# Remodelling a nanobody against translation initiation factor IF-1

The target was translation initiation factor IF-1: MAKRRKKRNKTKEHSGSEKEETLVLNGVVTECLPQTKFRVELETGQEIIAYNAGRLNKYRIKIILGDKVQVEMSLYDLTKGRIIRREK

The starting nanobody, numbered sequentially along its chain, was: QVQLQESGGGLVQPGGSLRLSCAASGFTFSDSIMYWVRQAPEKGLEWVSTIFPDGTRKYYKDSVKGRFTVSRDNAKNTLYLQMNSLKPEDAAQYYCATIAKRGGETRTYRGQGTQVTVSS

In silico complex, binder last:
Amino acid sequence: MAKRRKKRNKTKEHSGSEKEETLVLNGVVTECLPQTKFRVELETGQEIIAYNAGRLNKYRIKIILGDKVQVEMSLYDLTKGRIIRREK
Amino acid sequence: QVQLQESGGGLVQPGGSLRLSCAASGFTFSDSIMYWVRQAPEKGLEWVSTIFPDGTRKYYKDSVKGRFTVSRDNAKNTLYLQMNSLKPEDAAQYYCATIAKRGGETRTYRGQGTQVTVSS
């Protein structure tokens, strides 16, 4: 009996309808901290603690002192952020 | 309780000017960093300007530098944004915002916003 392949058009609905408003800000890394955290001076004049996004870790993109970065911040907590991009 | 009320929006032609105000209450305004953010239709929220408590440390998004001036009057608990040389890309709902502690938790607060429309 031939092995039956079922092509399933499963549209898996993502529960990504949690739409937190976020703000993307430019910044410069001023300090590398333990546990893959970074101190970043934002264009807003604030200094915050940020961490790497999973995508950057997946592509082994390293963040070092002085790098220009984009930081995603939740409007519910503008004191912490997630580095989502390193500028060249 | 934190209250922020924006005003001064309206319809202007390109090159025109508007002055936005934000009346604040329910927190110590003179100790607070204040922000202007904006949101155009079908776009995410965009930071515009920041002013620190002393009124002299001011920061601007590059696209508005030289055209917008943020200021504050700590005696009147009022934040201002003077917008000159307005462009169609400046059209948005403008919000003032702050970060304050409530019940041991740090939160961002913003008002209901004021609409700025720029049309040729």

Nothing here was measured experimentally; all structures and binding effects were computational predictions.

## The CDR loops

With F52→Y + G103→R + T108→V, the modelled complex seemed more loosely bound than the starting design, which served as the reference. In CDR2, F52 had rested on target G45. In CDR3, T108 had hydrogen-bonded to the backbone of target L75 and packed against L75 and L78, while G103 had no stable partner. Valine keeps threonine's shape but lacks its hydroxyl, a possible cost, although the mutant could not be placed reliably enough to tell.

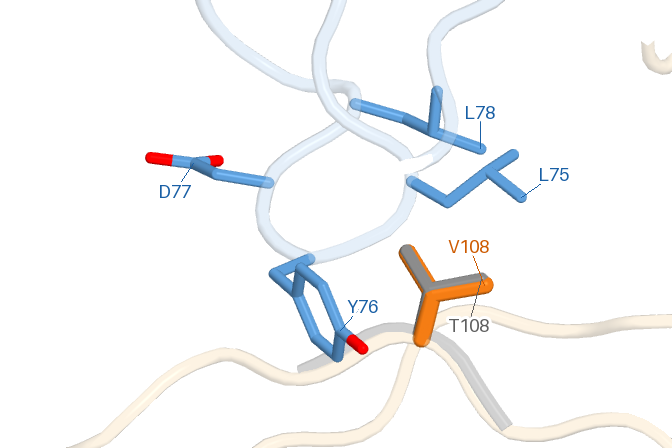
T108→V is overlaid on the reference pose near target L75, Y76, D77 and L78, with the old side chain gray, the new one orange and target residues blue. Each close-up shows one of several predicted models, with close polar atoms joined by dashes; the text goes by what most predictions agree on, which may be fewer bonds.

The binder next received F52→Q + Y59→S + R107→Y, and predicted binding declined. Binder F52 and Y59 had together covered target T44 and G45, whereas R107 only grazed target Y76. No dependable pose emerged. Glycine leaves the backbone accessible to a flat ring, so removing both aromatics may have given up useful packing.

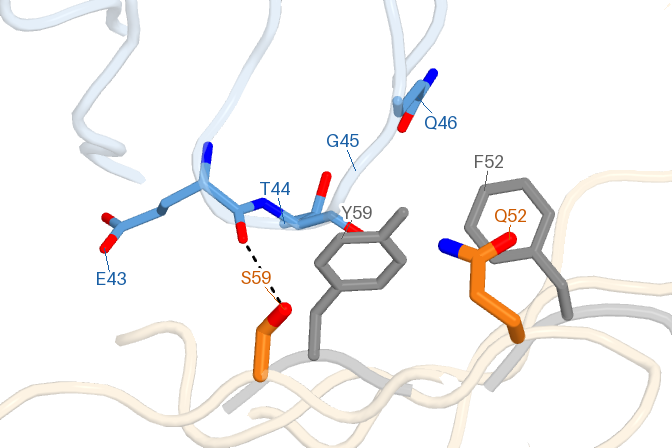
Y59→S and F52→Q are shown beside target E43, T44, G45 and Q46.

When Y35→N + F52→W + R107→Y was introduced, the nanobody was predicted to bind worse. Y35, in CDR1, had both packed against target Q46 and hydrogen-bonded to it. Asparagine may have been too short to do the same, or tryptophan too bulky beside target G45, but the mutant's uncertain placement left this open.

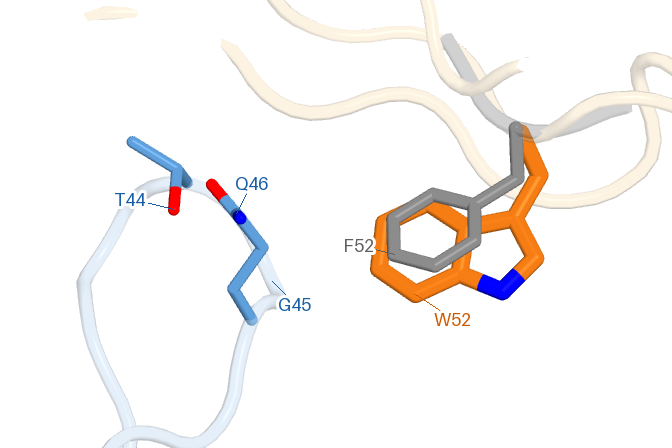
F52→W is overlaid on the reference pose near target T44, G45 and Q46.

The binder was modified through F52→Y + T108→V, and its computed affinity fell. This was the first mutant without the arginine at 103, and it too lacked a well-defined pose, so that arginine was not needed for the decline. The trouble could have been the hydroxyl added near target G45, the hydroxyl removed near target L75, or both.

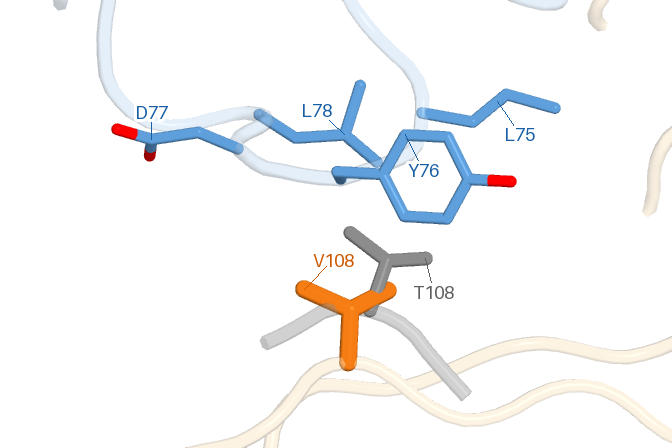
T108→V is superimposed on the reference pose beside target L75, Y76, D77 and L78.

Set against the reference, the Y35→L + R107→W + T108→W mutant was about equal in predicted binding. L35 lost the hydrogen bond to target Q46 and hardly reached that residue. W108 still packed against target L75 and L78, without threonine's hydrogen bond, and framework L45 lost contact with target L23. W107, however, lay against target Y76, so new aromatic packing may have offset the losses. The starting design remained the reference.

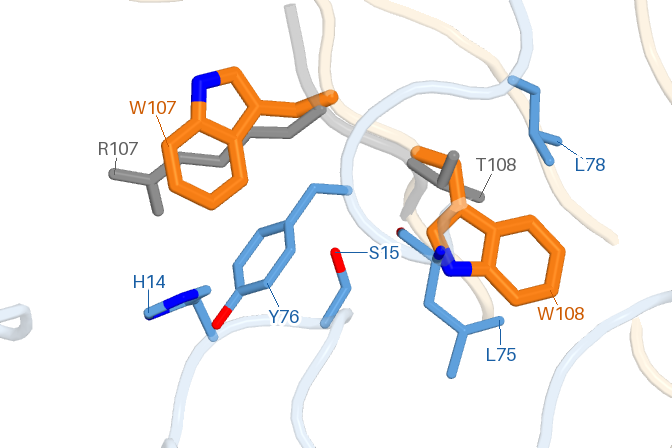
T108→W and R107→W appear near target L75, Y76 and L78, with the old binder overlaid on the new pose.

With Y59→Q + R107→K + T108→F, the complex was predicted to be less tightly bound. The substitutions removed the ring lying on target T44 and G45 and the hydroxyl beside target L75, while preserving the positive charge at 107. The mutant had no trustworthy pose, and the loss could not be assigned to any one position.

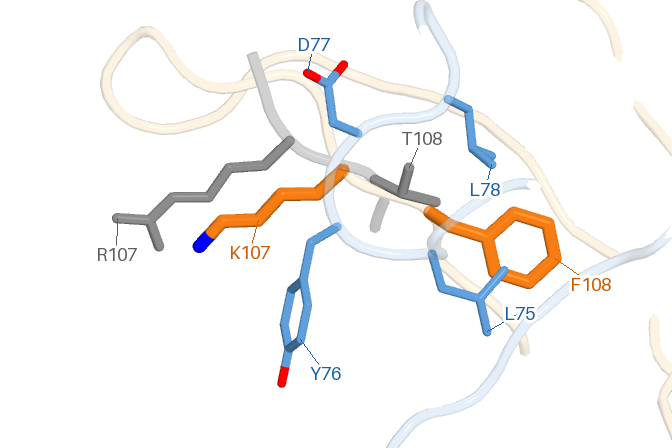
T108→F and R107→K are shown with target L75, Y76, D77 and L78.

## CDR2 and the turn at target T44

A single substitution, F52→H, was made, and predicted binding improved. Histidine preserved phenylalanine's packing on target G45 and added a hydrogen bond to the backbone of target T44. A compact ring with polar nitrogens seemed well suited to this turn, where the main chain offers both a surface and a bonding partner. This mutant became the reference.

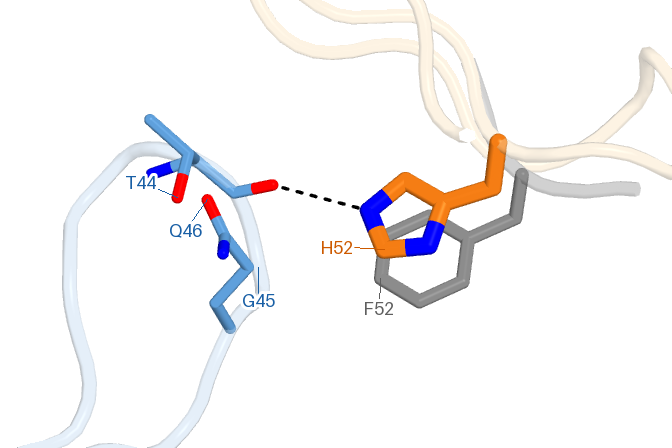
F52→H is shown beside target T44, G45 and Q46.

When H52→W followed, the nanobody was expected to bind far worse. Histidine's contacts with target T44 and G45 gave way to an unresolved binding mode. Tryptophan also has a ring NH, so merely carrying a donor was not enough; the size of the ring and the position of its nitrogen probably mattered.

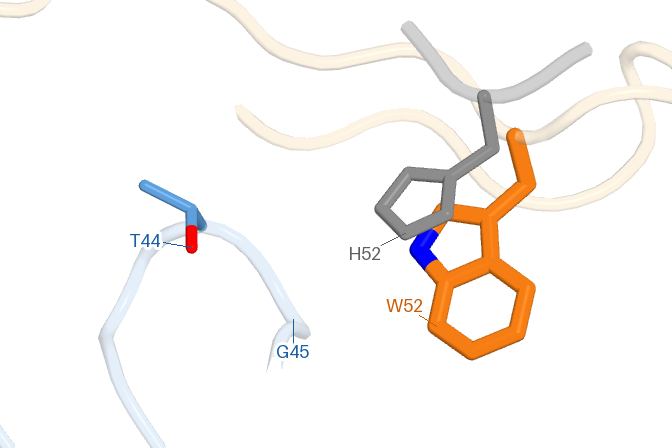
H52→W is shown next to target T44 and G45.

Through Y35→N + T50→V + H52→F, the binder's predicted affinity fell steeply. In the reference, Y35 bonded to target Q46 and packed on Q46 and L78, T50 leaned on target T44, and H52 bonded to that residue's backbone. The mutant could not be positioned with confidence. Undoing the favorable histidine probably contributed, though the other substitutions may have added to the loss.

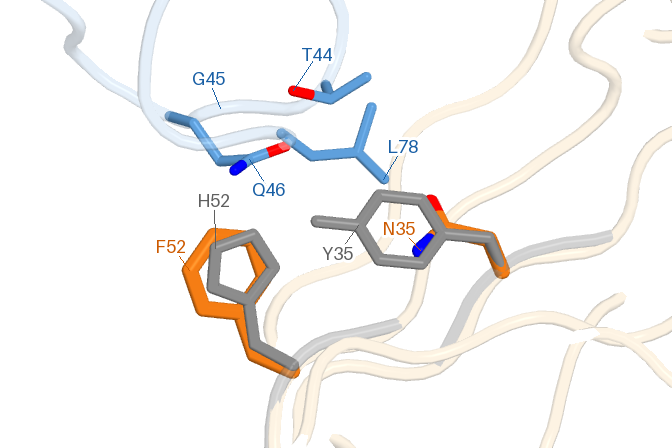
H52→F and Y35→N are overlaid on the reference pose near target T44, G45, Q46 and L78.

Compared with the reference, Y59→N + E105→K was inferior in modelled binding. Where tyrosine had covered target T44 and G45, asparagine only brushed target E43 and T44. The pose shifted, and binder Y35 came away from target L78. Neither residue at 105 made a lasting contact, which left the missing ring as the likelier cause.

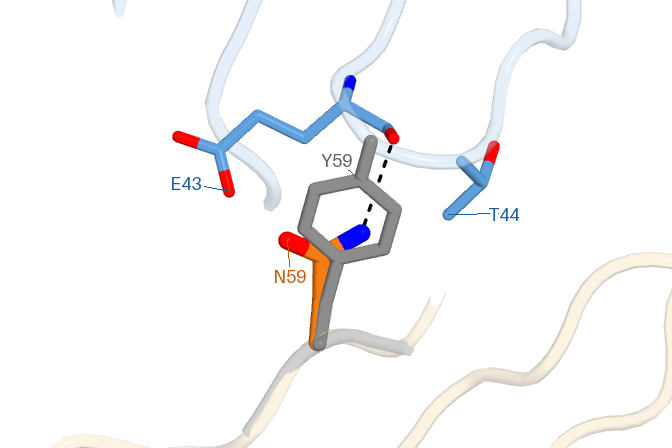
Y59→N appears beside target E43 and T44, with the old binder overlaid on the new pose.

With T50→Q + Y59→N, the computed complex seemed far more loosely bound. The nanobody adopted a different pose, in which position 50 had left target T44 and merely skimmed target L23 and L25, while N59 found no consistent partner. Lengthening one side chain while removing the neighboring ring apparently unseated CDR2 from the turn.

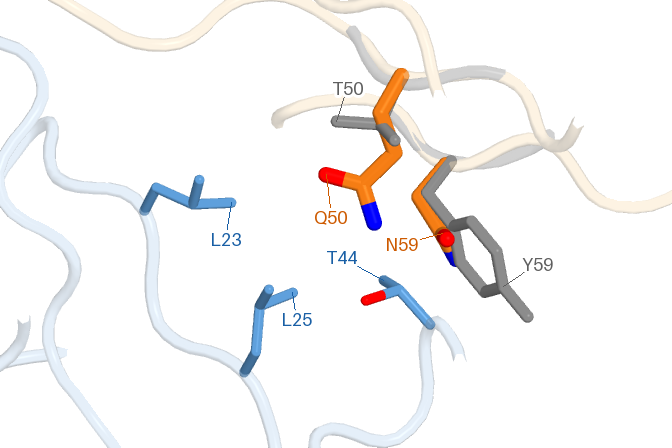
T50→Q and Y59→N appear with target L23, L25 and T44, the old binder superimposed on the new pose.

## CDR3, CDR2 and the target loops facing them

The substitution T108→L was made alone, and predicted binding declined sharply. Threonine had hydrogen-bonded to the backbone of target L75 and packed among L75, Y76 and L78. Leucine's side chain cannot make that bond, and in this version of CDR3 its extra bulk may have been hard to accommodate. There was no reliable pose against which to check this.

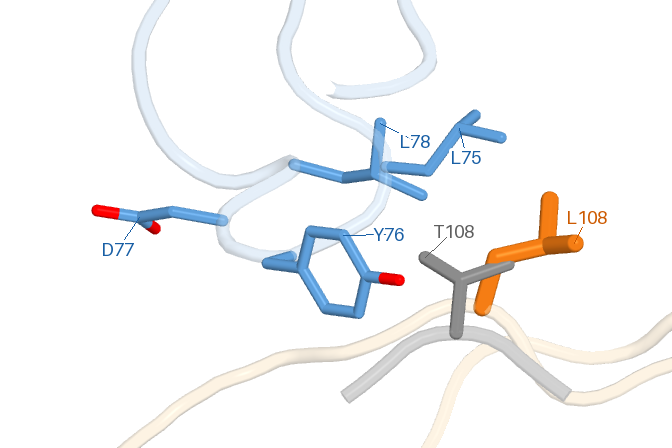
T108→L is shown beside target L75, Y76, D77 and L78.

Once T50→N + I99→T + E105→R was introduced, the nanobody was predicted to bind better. N50 retained the packing on target T44 and gained a hydrogen bond to its backbone. T99 sat against target L78 as isoleucine had, position 105 still lacked a steady contact, and binder T108 lost its packing on target Y76. The new bond was the most visible explanation, with asparagine perhaps having a better reach than threonine or glutamine, but it was not tested alone. All three substitutions passed into the new reference.

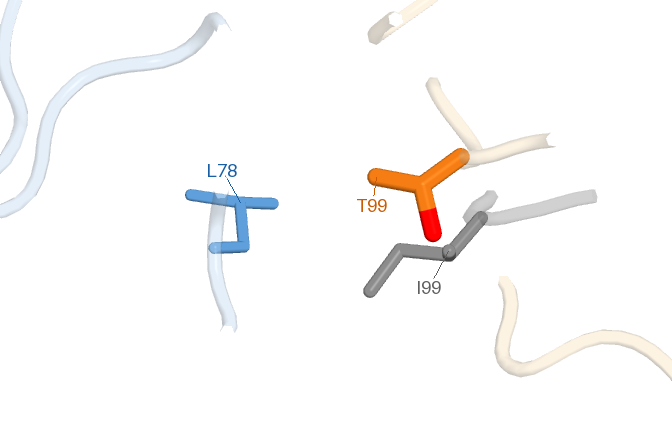
I99→T is shown next to target L78.

The binder was then modified through Y59→N alone, and its computed affinity dropped a long way. Tyrosine had spanned target E43, T44 and G45; asparagine held only T44, and the pose moved. This isolated the substitution that had previously come in pairs, and suggested that the broad ring helped to seat CDR2.

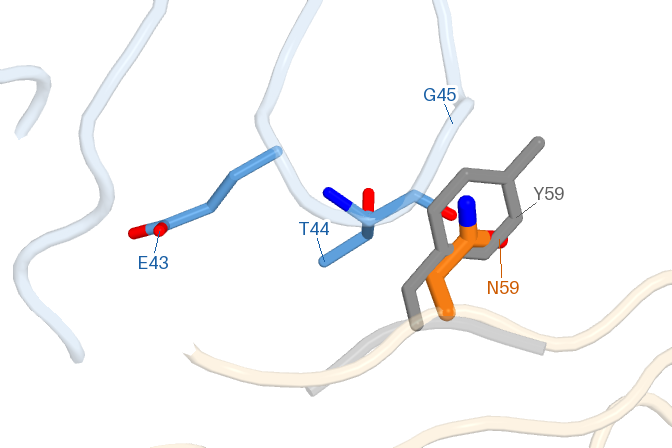
Y59→N is shown with target E43, T44 and G45.

Against the reference, T106→N + T108→L proved superior in predicted binding, and it became the reference in turn. T106 had scarcely reached target Y76 and D77. In a shifted pose, the backbone of N106 hydrogen-bonded to target D77 and to the backbone of L78, and the residue packed on target T79. L108 bonded main chain to main chain with target L75 and packed against L75 and L78.

Elsewhere, binder W47, R105 and R107 gained packing on target L23, D77 and Y76, respectively, while binder Y35, V37 and L45 lost theirs on target L78, L23 and E21. Leucine at 108 had been very unfavorable alone in an earlier background, so its effect seemed to depend on context. N106, perhaps helped by the intervening substitutions, may have let CDR3 align its backbone with the target loop, making the hydroxyl at 108 dispensable.

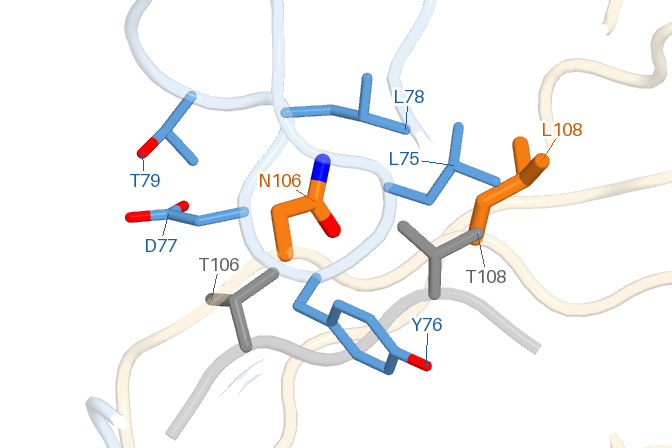
T108→L and T106→N are shown along target L75, Y76, D77, L78 and T79.

With R105→F + R107→I, the modelled complex seemed about as tightly bound, and the reference was kept. Phenylalanine took over the packing against target D77, and isoleucine that against target Y76. The arginines therefore seemed to be supplying contact surface more than any essential charge.

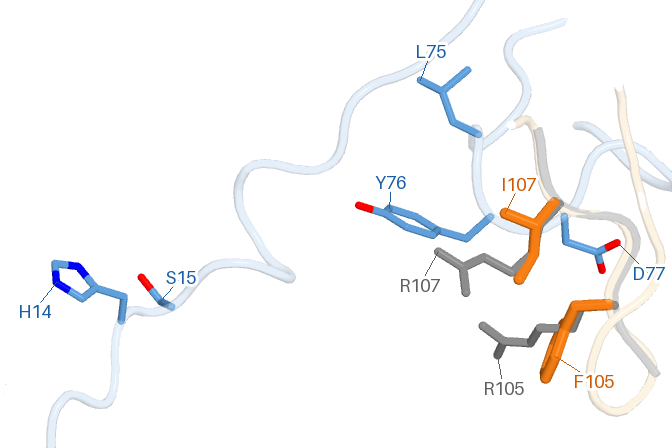
R107→I and R105→F are shown near target L75, Y76 and D77.

The binder was trimmed by R107→A, with essentially no change in predicted binding. Even alanine packed against target Y76, suggesting that the useful contact lay close to the binder's backbone and needed little of the long side chain. The reference retained its arginine.

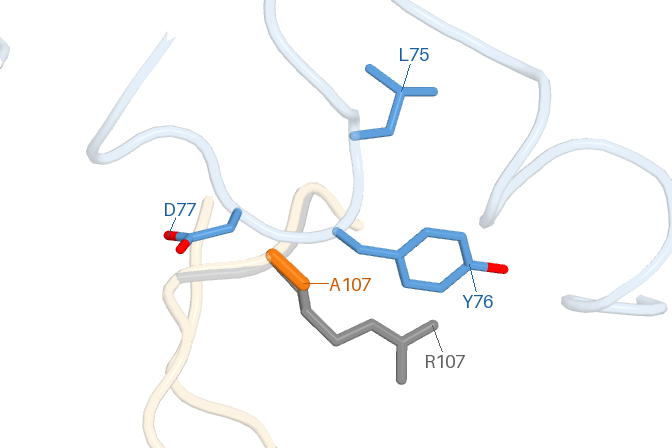
R107→A appears beside target L75, Y76 and D77, with the old binder overlaid on the new pose.

When N50→T + R105→E + N106→T restored three starting residues, the nanobody was predicted to bind far worse. T50 lost the hydrogen bond to target T44 and most of its packing there. E105 still touched target D77, but now brought like charges together. T106 kept the backbone bond with target L78 while losing the contacts with D77 and T79. Binder I33 also left target Q46, and a new salt bridge between binder K61 and target E43 evidently did not compensate. Any of the three reversions could have contributed.

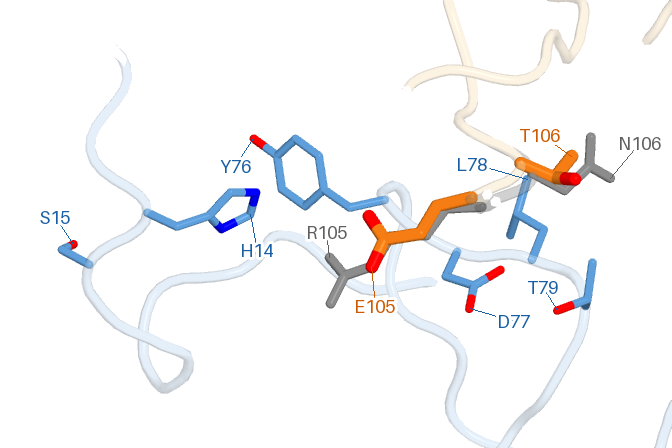
N106→T and R105→E are shown near target Y76, D77, L78 and T79.

## The whole interface

The best design carried T50→N + F52→H + I99→T + E105→R + T106→N + T108→L. It had a confidently modelled interface and was predicted to bind far better than the starting nanobody.

Its sequence was: QVQLQESGGGLVQPGGSLRLSCAASGFTFSDSIMYWVRQAPEKGLEWVSNIHPDGTRKYYKDSVKGRFTVSRDNAKNTLYLQMNSLKPEDAAQYYCATTAKRGGRNRLYRGQGTQVTVSS

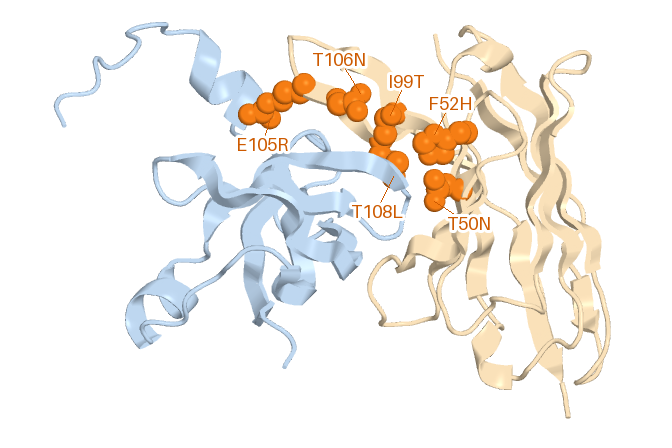
The whole final complex is shown with the target pale blue, the binder pale orange and the side chains that differ from the start as orange spheres.

Around target T44 to Q46, the predictions favored flat rings combined with compact polar groups able to reach the backbone. On the binder, that meant tyrosine at 59, asparagine at 50 and histidine at 52, although H52, beneficial when introduced, was not among the final contacts. Binder I33 and Y35 held target Q46. The unchanged framework also carried part of the interface, with W47 against target L23, L25, E43 and T44, L45 against target L75, and R110 in a salt bridge with target E21.

Along target L75 to T79, the predictions favored a CDR3 that bonded through its own backbone, with asparagine at 106 accompanying a hydrophobic leucine at 108. Binder position 107 tolerated large or small side chains, and 105 accepted arginine or phenylalanine. The computed results argued against tryptophan at 52, removing the ring at 59, introducing leucine at 108 without its supporting substitutions and, less certainly, placing an acidic residue beside target D77.